Side-chain replacements in a nanobody directed at a Cytophagales RNA-binding protein

The surface covered by the binder comprised one face of a helix, the loop that follows it and the beginning of a strand. It belonged to an RNA-binding protein from Cytophagales, of which the sequence used may be a single domain. The binder was a nanobody (VHH) of 121 residues. None of the designs was made or assayed, so all structures and binding effects described here were computed.

Target sequence: MLKSFNIEQKFNETNLINSWERVMGLAIAKRTTKIYIKDKKLYVHLSSAPLRHELNMSKNKILVLLAKEFGQPIVNEVILL

Starting nanobody: QVQLQESGGGVVGPGGSLRLACAFSGRNFRILLVAWFRQTPGEERDFVAAILGANGETSYGDFVEGRFTITRDNAKNTVNLQMNFLKPEDTADYYCAALIRPPGEPPRYYWGQGTQVTVSS

In silico complex, binder last:
């Protein structure tokens, strides 16, 4: 269990990053310059200030979309940079 | 402290209905979203439904296919999952989870204990 959990947790992080385009769409993925997870926070660097502003208004929807994709909450916050 | 308590599970025949509830108690917290998940023994947890705290927008897992409805009842301080046209495949433990920001703290999930739904003839 603990070994499988640790392996699955690492794999889920990689899968989240690889699934970003599927979850958010091509337009957002194309404008994403860096993405990573730290301390249950998803950090997303965007090359478009208007997009960053728009997504800041929808952070909790992003969390729901991610929980839907993975069947469980993977992160508790989204930080847009 | 925030506490969640689920209710409404039980045994029902195929095509039947059940209404699950997630009741919230506690003070000085803001609910950002509430979600239902389900899990069958030996399988991974699955997303059932969610409702956003701010605007009431809802989302559903693809397997729901319009059969379930998530709603908020502010008078009773609950979030409810109306489940219709139940199938044997819907048999699982159903868990309520709420993403909550306590005062001065980062948001985190709080979980209920689970409620069993069994669909069998």
């Amino acid at each position: 269990m603990l070994k499988s959990f640790n392996i699955e947790q690492k794999f889920n992080e990689t899968n989240l990053i690889n699934s970003w385009e599927r979850v958010m769409g091509l337009a957002i993925a194309k404008r994403t310059t860096k993405i990573y997870i730290k301390d249950k926070k998803l950090y997303v660097h965007l090359s478009s200030a208007p997009l960053r502003h728009e997504l800041n208004m929808s952070k909790n929807k992003i969390l729901v979309l991610l929980a839907k994709e993975f069947g469980q909450p993977i992160v508790n916050e989204v930080i847009l940079l | 402290q925030v506490q969640l308590q689920e209710s409404g599970g039980g045994v029902v025949g195929p095509g039947g209905s059940l209404r699950l509830a997630c009741a919230f108690s506690g003070r000085n917290f803001r609910i950002l979203l509430v979600a239902w998940f389900r899990q069958t023994p030996g399988e991974e947890r699955d997303f059932v439904a969610a409702i956003l705290g701010a605007n009431g927008e809802t989302s559903y897992g693809d397997f729901v296919e319009g059969r379930f409805t998530i709603t908020r009842d502010n008078a009773k301080n609950t979030v409810n999952l109306q489940m219709n046209f139940l199938k044997p495949e819907d048999t699982a433990d159903y868990y309520c989870a709420a993403l909550i920001r306590p005062p001065g703290e980062p948001p985190r999930y709080y979980w209920g204990q689970g409620t069993q739904v069994t669909v069998s003839s």

Residues were numbered sequentially along each chain, not by an antibody convention. In the starting model, the nanobody's CDR1, CDR2 and neighboring framework lay against the target's helical residues Asn60, Lys61, Val64 and Lys68. CDR3 and further framework residues covered the target's loop around Pro73 and Asn76 and reached Glu77 on the strand. Each candidate was derived from, and compared with, the best design so far, termed the incumbent. All replacements were in the nanobody.

1. Arg108Thr, in CDR3, was disfavored by the calculation. Arginine and threonine alike only grazed the target's Asn76, so direct contacts did not explain the loss. The starting design remained the incumbent.

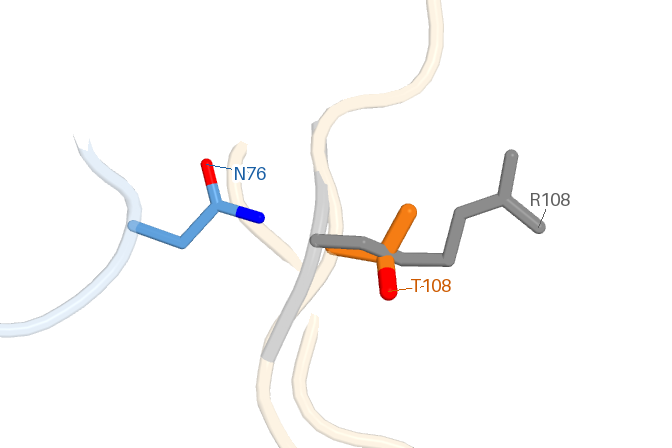
Arg108Thr near the target's Asn76, with the old side chain in gray, the new one in orange and target residues in blue. The close-ups each come from a single predicted structure, whose polar contacts are dashed; the text goes by what most predictions agree on, which may be fewer bonds.

2. With Tyr109Asn, also in CDR3, the modelled interaction became much weaker. The tyrosine had rested on the target's Pro73, whereas the asparagine candidate could not be placed reliably. Aromatic rings stack well against proline, and a short amide probably offered too little surface in their place.

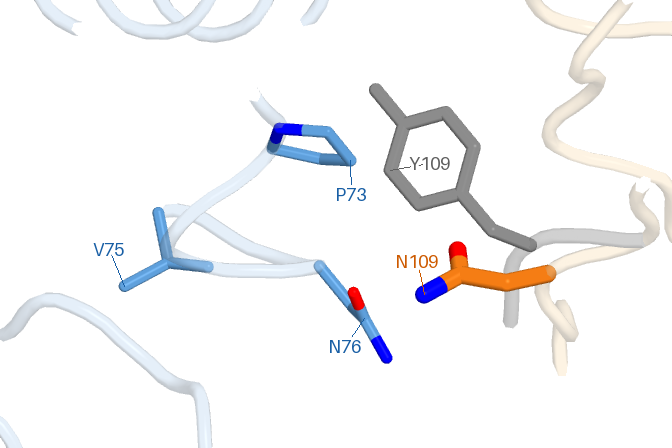
Tyr109Asn, overlaid on the earlier pose, with the target's Pro73, Val75 and Asn76.

3. Leu52Ile, in CDR2, was expected to enhance affinity. Leucine had packed against Asn60 and Lys61 of the target helix, and isoleucine kept both while also reaching Val64. Branching closer to the backbone apparently let the same nonpolar volume fit the helix better. This candidate became the incumbent.

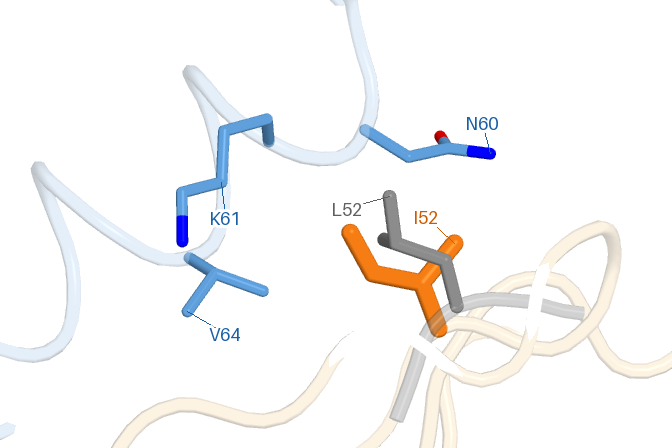
Leu52Ile with the target's Asn60, Lys61 and Val64.

4. The predicted effect of Tyr109Gln was strongly negative. The nanobody adopted a different pose, in which glutamine, instead of covering the target's Pro73, hydrogen-bonded to the backbone of its Phe5 and Ile7 and lay against Ile7. These bonds belonged to another binding arrangement and evidently did not compensate for the one lost.

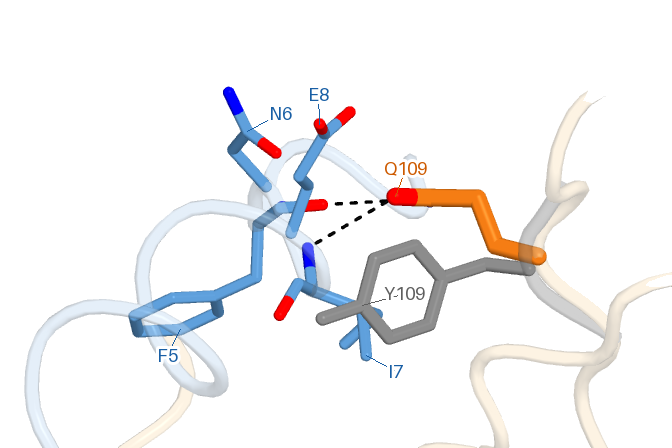
Tyr109Gln with the target's Phe5, Asn6, Ile7 and Glu8, the old binder overlaid on the new pose.

5. Tyr109Gly left the nanobody far less likely to bind, by the model. Glycine removed the side chain that had covered the target's Pro73, and no dependable pose emerged. Added loop flexibility may have contributed, but the missing ring was common to all three replacements made here so far.

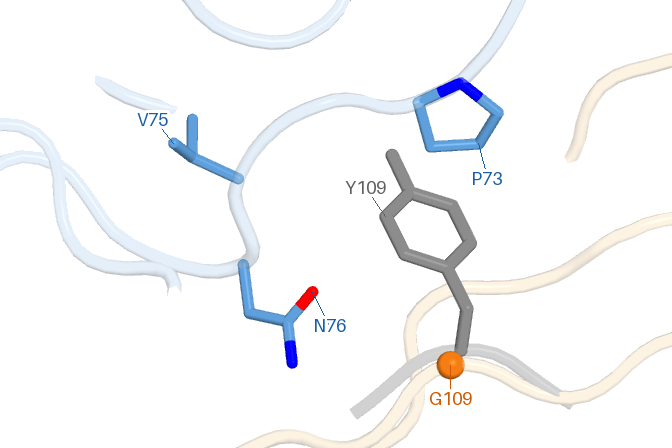
Tyr109Gly, superposed on the earlier pose, with the target's Pro73, Val75 and Asn76.

6. Leu32Asn in CDR1, together with Ser59Leu in CDR2, was heavily disfavored by the calculation. Leu32 had only brushed the target's Asn60, and Ser59 its Lys61 and Val64, yet the candidate lacked a well-defined pose. Leucine may have been too bulky beside the helix, although this pair alone could not assign the loss. Neither replacement was retained.

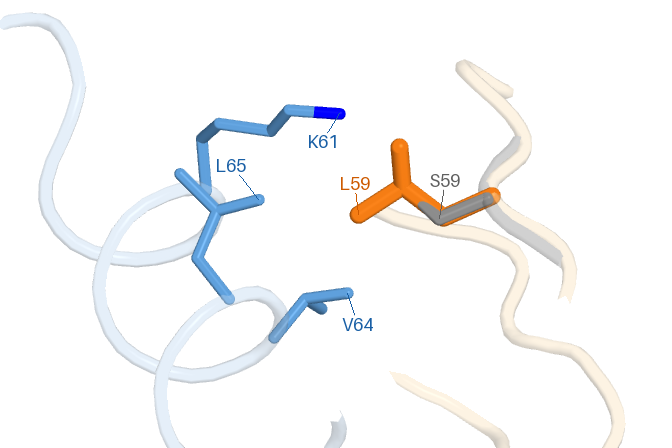
Ser59Leu, overlaid on the earlier pose, with the target's Lys61, Val64 and Leu65.

7. Ile52Gly in CDR2 and Pro107Ala in CDR3 were together expected to reduce affinity sharply. In the incumbent, Ile52 covered the target's Asn60, Lys61 and Val64, while Pro107 lay against Glu77 and made a backbone hydrogen bond to Asn76. The candidate's placement was uncertain. Stripping a side chain from the helix contact and loosening CDR3 were both plausible causes.

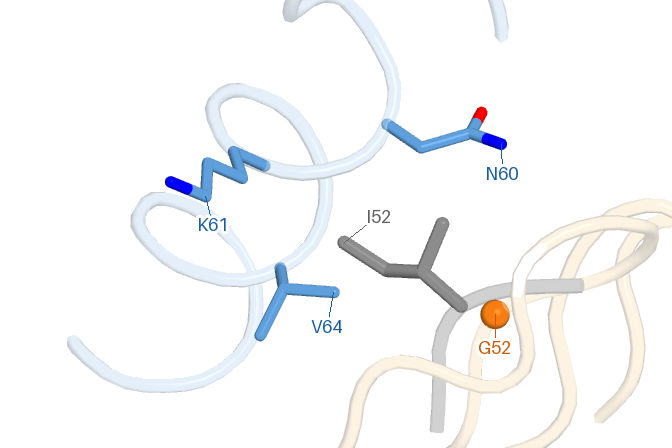
Ile52Gly with the target's Asn60, Lys61 and Val64.

8. When Pro107Leu was combined with Tyr109Lys in CDR3, the modelled interaction weakened greatly. The proline's contacts with the target's Asn76 and Glu77, and the tyrosine's with Pro73, gave way to no reliable arrangement. A flexible, charged lysine was presumably a poor substitute for a ring, though the loss of proline may also have mattered.

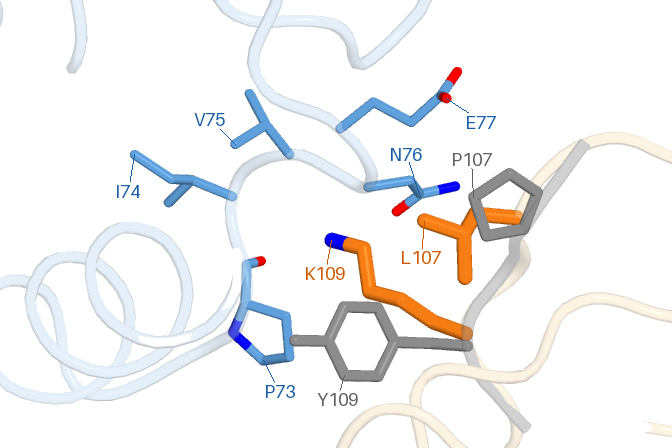
Pro107Leu and Tyr109Lys, superposed on the earlier pose, with target residues Pro73 to Glu77.

9. For Leu33Arg in CDR1 with Leu99Ile in CDR3, the predicted effect was markedly negative. The leucines had packed against the target's Val64 and Asn76, respectively, and the model could not settle on a pose without them. Arginine would have brought a long, positive side chain to a nonpolar patch near Lys61, which made it the likelier, though unproven, cause.

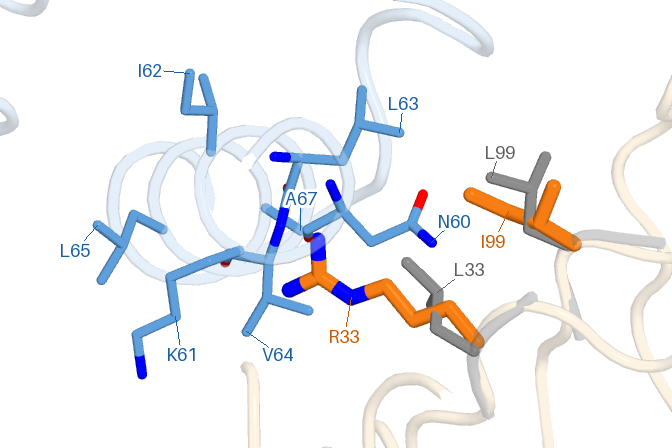
Leu33Arg and Leu99Ile, overlaid on the earlier pose, with the target helix from Asn60 to Leu65 and Ala67.

10. Leu33Thr and Leu99Pro, at the same two positions, made binding much less likely, by the model. The leucines' contacts with the target's Val64 and Asn76 were again exchanged for an uncertain pose. Threonine offered less nonpolar surface, and proline could have distorted the base of CDR3, but the two effects were not separable.

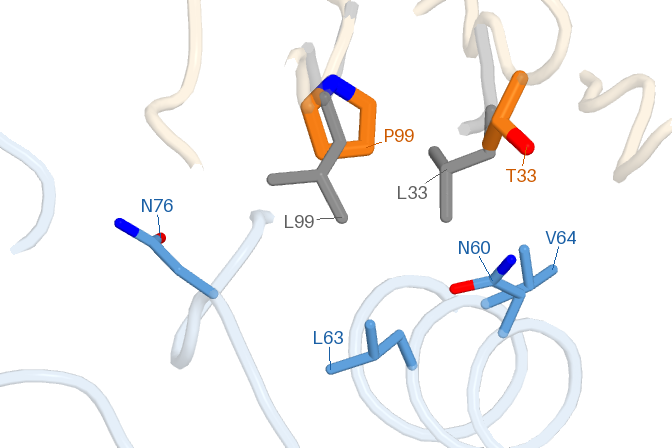
Leu33Thr and Leu99Pro, superposed on the earlier pose, with the target's Asn60, Leu63, Val64 and Asn76.

11. Leu32Asn in CDR1, paired with Tyr109Trp in CDR3, was favored by the calculation. Tryptophan kept the tyrosine's contact with the target's Pro73, extended to Asn76 and hydrogen-bonded to the backbone of Val75, presumably through its indole NH. Asn32 packed against the target's Asn60, which leucine had scarcely reached. The nanobody's Leu33 also gained contact with Asn60, while its Pro107 lost the backbone bond to Asn76. Both replacements entered the incumbent. Their success together suggested that Ser59Leu had been the liability in candidate 6.

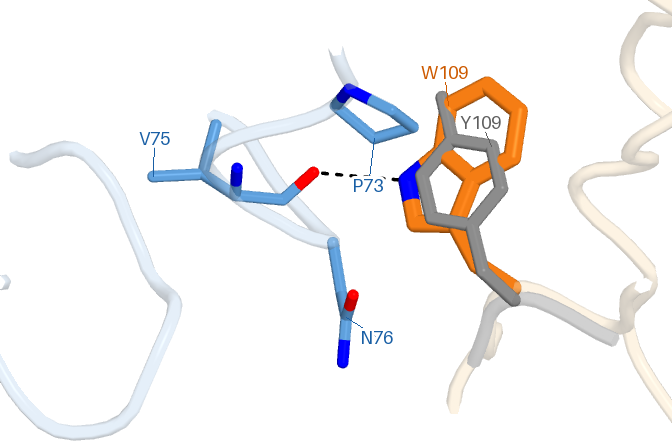
Tyr109Trp with the target's Pro73, Val75 and Asn76.

12. Trp109Phe was expected to reduce affinity substantially. Phenylalanine still packed against the target's Pro73 and Asn76, but its ring had no donor for the hydrogen bond to the Val75 backbone. This single replacement showed that an aromatic ring alone did not match tryptophan, whose advantage probably lay in that bond and its broader surface.

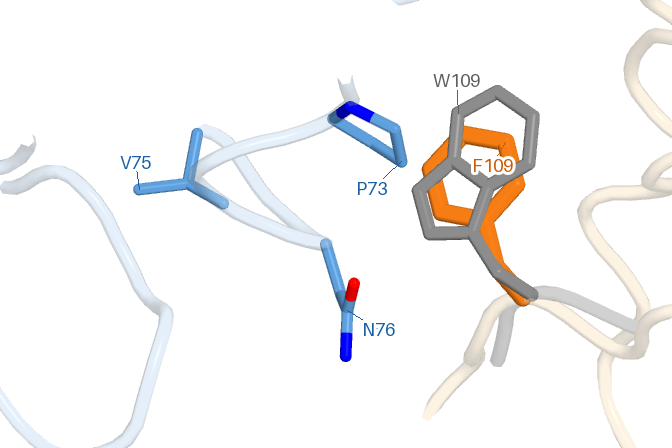
Trp109Phe with the target's Pro73, Val75 and Asn76.

13. Ser59Lys in CDR2 with Trp109Arg in CDR3 gave a far weaker modelled interaction. Serine had lightly touched the target's Val64 and Lys68, and tryptophan had engaged Pro73, Val75 and Asn76; the candidate had no trustworthy pose. Arginine could donate hydrogen bonds but lacked the broad aromatic face, while lysine may have been repelled by the lysines of the target helix.

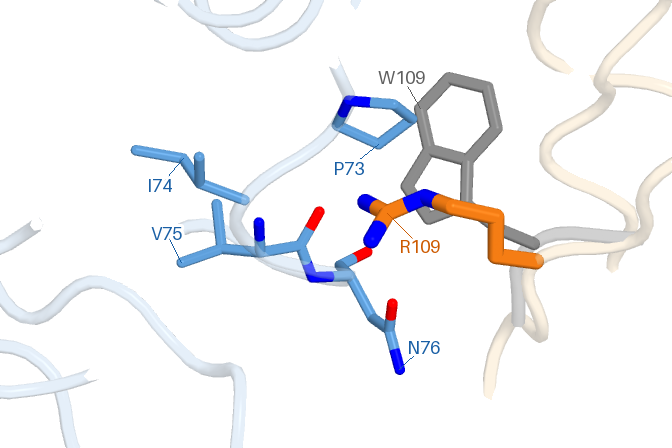
Trp109Arg, overlaid on the earlier pose, with target residues Pro73 to Asn76.

14. Pro106Asn, in CDR3, left predicted affinity essentially unchanged. Proline had marginal contact with the target's Glu77, and asparagine similarly skimmed Glu77 and Lys41, as befitted a peripheral position. The nanobody's Arg101 regained a salt bridge to Glu77 that had been present in the starting design, without net benefit. The incumbent kept Pro106.

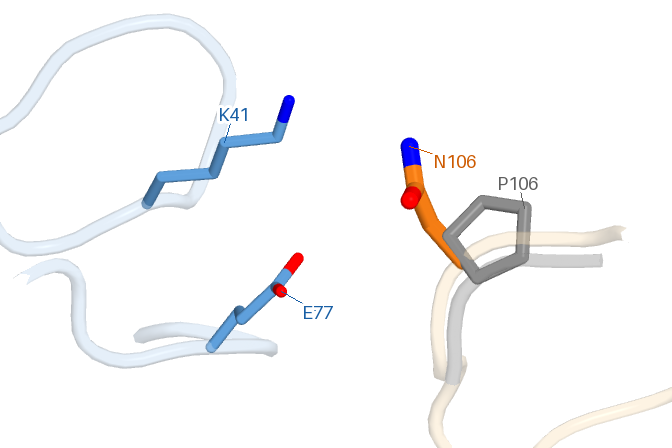
Pro106Asn with the target's Lys41 and Glu77.

15. The calculation strongly disfavored Leu33His in CDR1 combined with Pro107Tyr in CDR3. Leucine had lain against the target's Asn60 and Val64, and proline against Glu77, but no convincing pose was found for the candidate. A polar imidazole may have fitted the helix poorly, or tyrosine may have crowded the strand or reshaped CDR3.

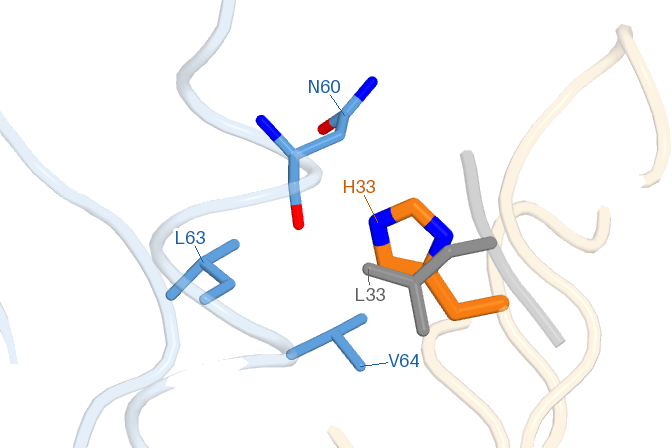
Leu33His with the target's Asn60, Leu63 and Val64.

16. Leu33Ile in CDR1 with Leu99Asn in CDR3 had a positive predicted effect. Isoleucine preserved the contacts with the target's Asn60 and Val64 and added Leu63. At position 99, packing against the target's Asn76 was exchanged for a hydrogen bond to its backbone. Fuller nonpolar coverage of the helix and a polar partner for the loop were both reasonable explanations, and neither was tested alone. The pair was carried into the incumbent.

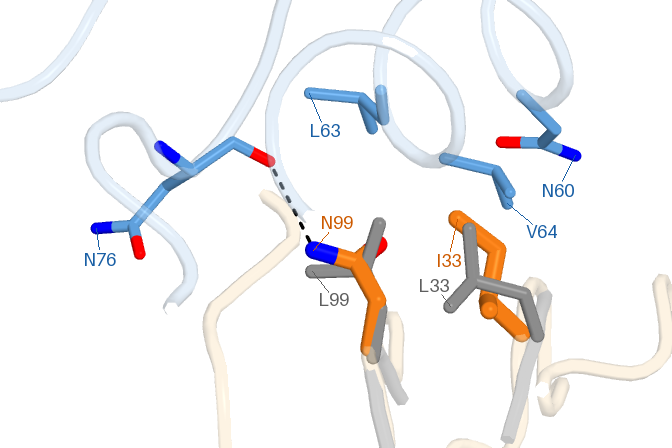
Leu33Ile and Leu99Asn with the target's Asn60, Leu63, Val64 and Asn76.

17. With Asn32Asp in CDR1 and Trp109Tyr in CDR3, the nanobody was less likely to bind, by the model. Aspartate remained against the target's Asn60, and tyrosine against Pro73 and Asn76, but the bond to the Val75 backbone disappeared. This echoed the phenylalanine result, although the decline was smaller and the effect of the new charge was unknown. Asn32 and Trp109 were kept.

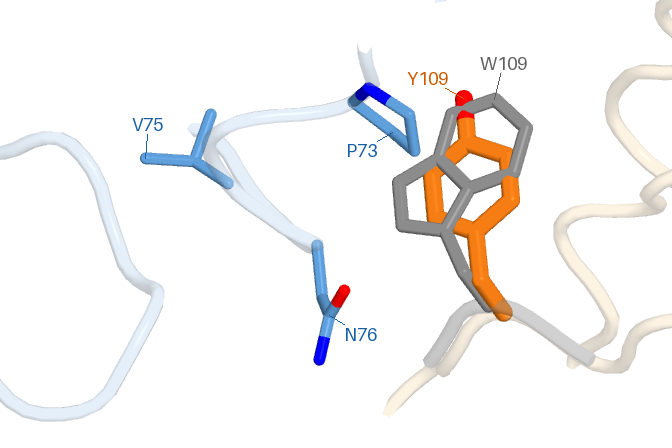
Trp109Tyr with the target's Pro73, Val75 and Asn76.

18. Arg101Lys, in CDR3, was neither favored nor disfavored by the calculation. Arginine was only just in contact with the target's Glu77 in this incumbent, and lysine made no persistent contact at all. As in candidate 14, this charge pairing appeared to contribute little, and Arg101 stayed.

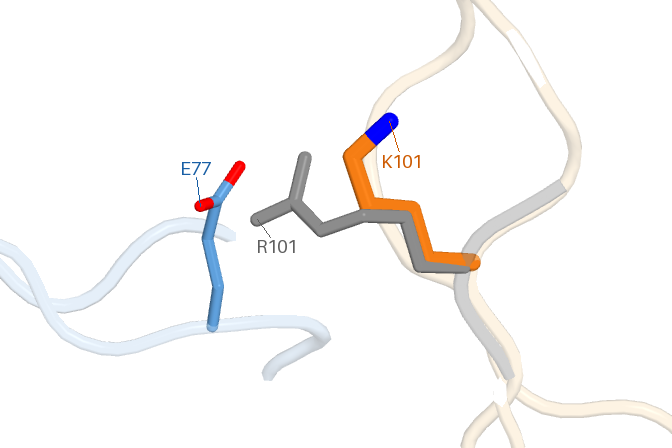
Arg101Lys with the target's Glu77.

19. Glu57Asn and Ser59Thr, both in CDR2, left the modelled interaction about as strong as before. Glutamate had packed against the target's Lys61 and formed a salt bridge with it; asparagine offered a hydrogen bond instead. Threonine also bonded to Lys61 and packed on Val64, where serine had merely grazed Val64 and Lys68. The nanobody's framework Phe47 lost contact with the target's Ala67. Gains and losses may have cancelled, and the incumbent stood.

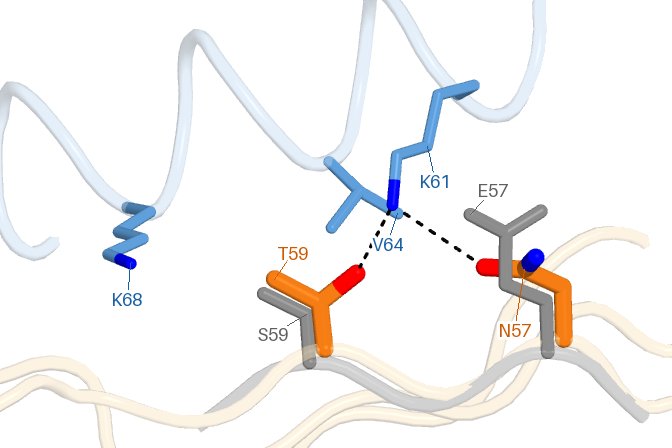
Glu57Asn and Ser59Thr with the target's Lys61, Val64 and Lys68.

The best design overall was candidate 16, which carried Leu32Asn, Leu33Ile, Leu52Ile, Leu99Asn and Tyr109Trp. Its interface was modelled with confidence, and its predicted binding was much stronger than that of the starting nanobody.

Final nanobody: QVQLQESGGGVVGPGGSLRLACAFSGRNFRINIVAWFRQTPGEERDFVAAIIGANGETSYGDFVEGRFTITRDNAKNTVNLQMNFLKPEDTADYYCAANIRPPGEPPRWYWGQGTQVTVSS

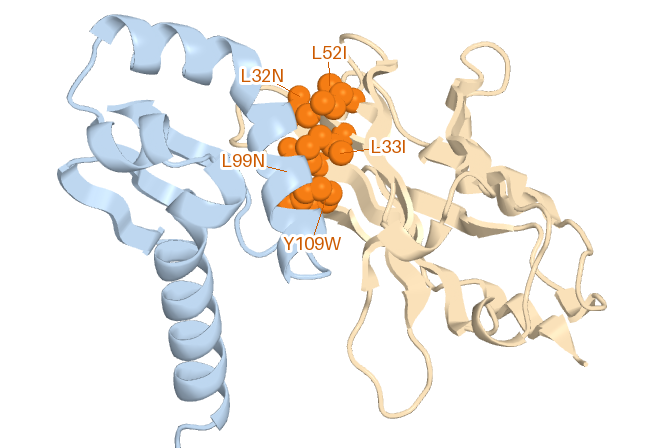
The final complex, with the target in pale blue, the binder in pale orange and side chains differing from the start as orange spheres.

Against the target helix, the predictions favored branched nonpolar side chains around Val64: isoleucine at binder position 52 and, as part of a pair, at position 33, with Asn32 beside the target's Asn60. Against the target loop, they favored tryptophan at binder position 109, covering Pro73 and bonding to the Val75 backbone, accompanied by Asn99 bonding to the Asn76 backbone.

Binder residues that were never varied completed the modelled interface. Phe47 and Ala50 lay on the target's Val64, Phe37 and Trp111 on its Pro73, and Tyr60 and Asp62 engaged its Lys68 through a backbone hydrogen bond and a salt bridge. The target's Lys61 appeared equally well served by a salt bridge from binder position 57 or by neutral hydrogen bonds from positions 57 and 59, while the replacements at binder positions 101 and 106 made little difference.

The predictions argued most clearly against giving up Trp109, especially for a nonaromatic residue, and also disfavored threonine at binder position 108. On the weaker evidence of paired replacements, they discouraged polar or charged residues at binder position 33, glycine at 52, large side chains at 59, isoleucine or proline at 99, and the removal of Pro107.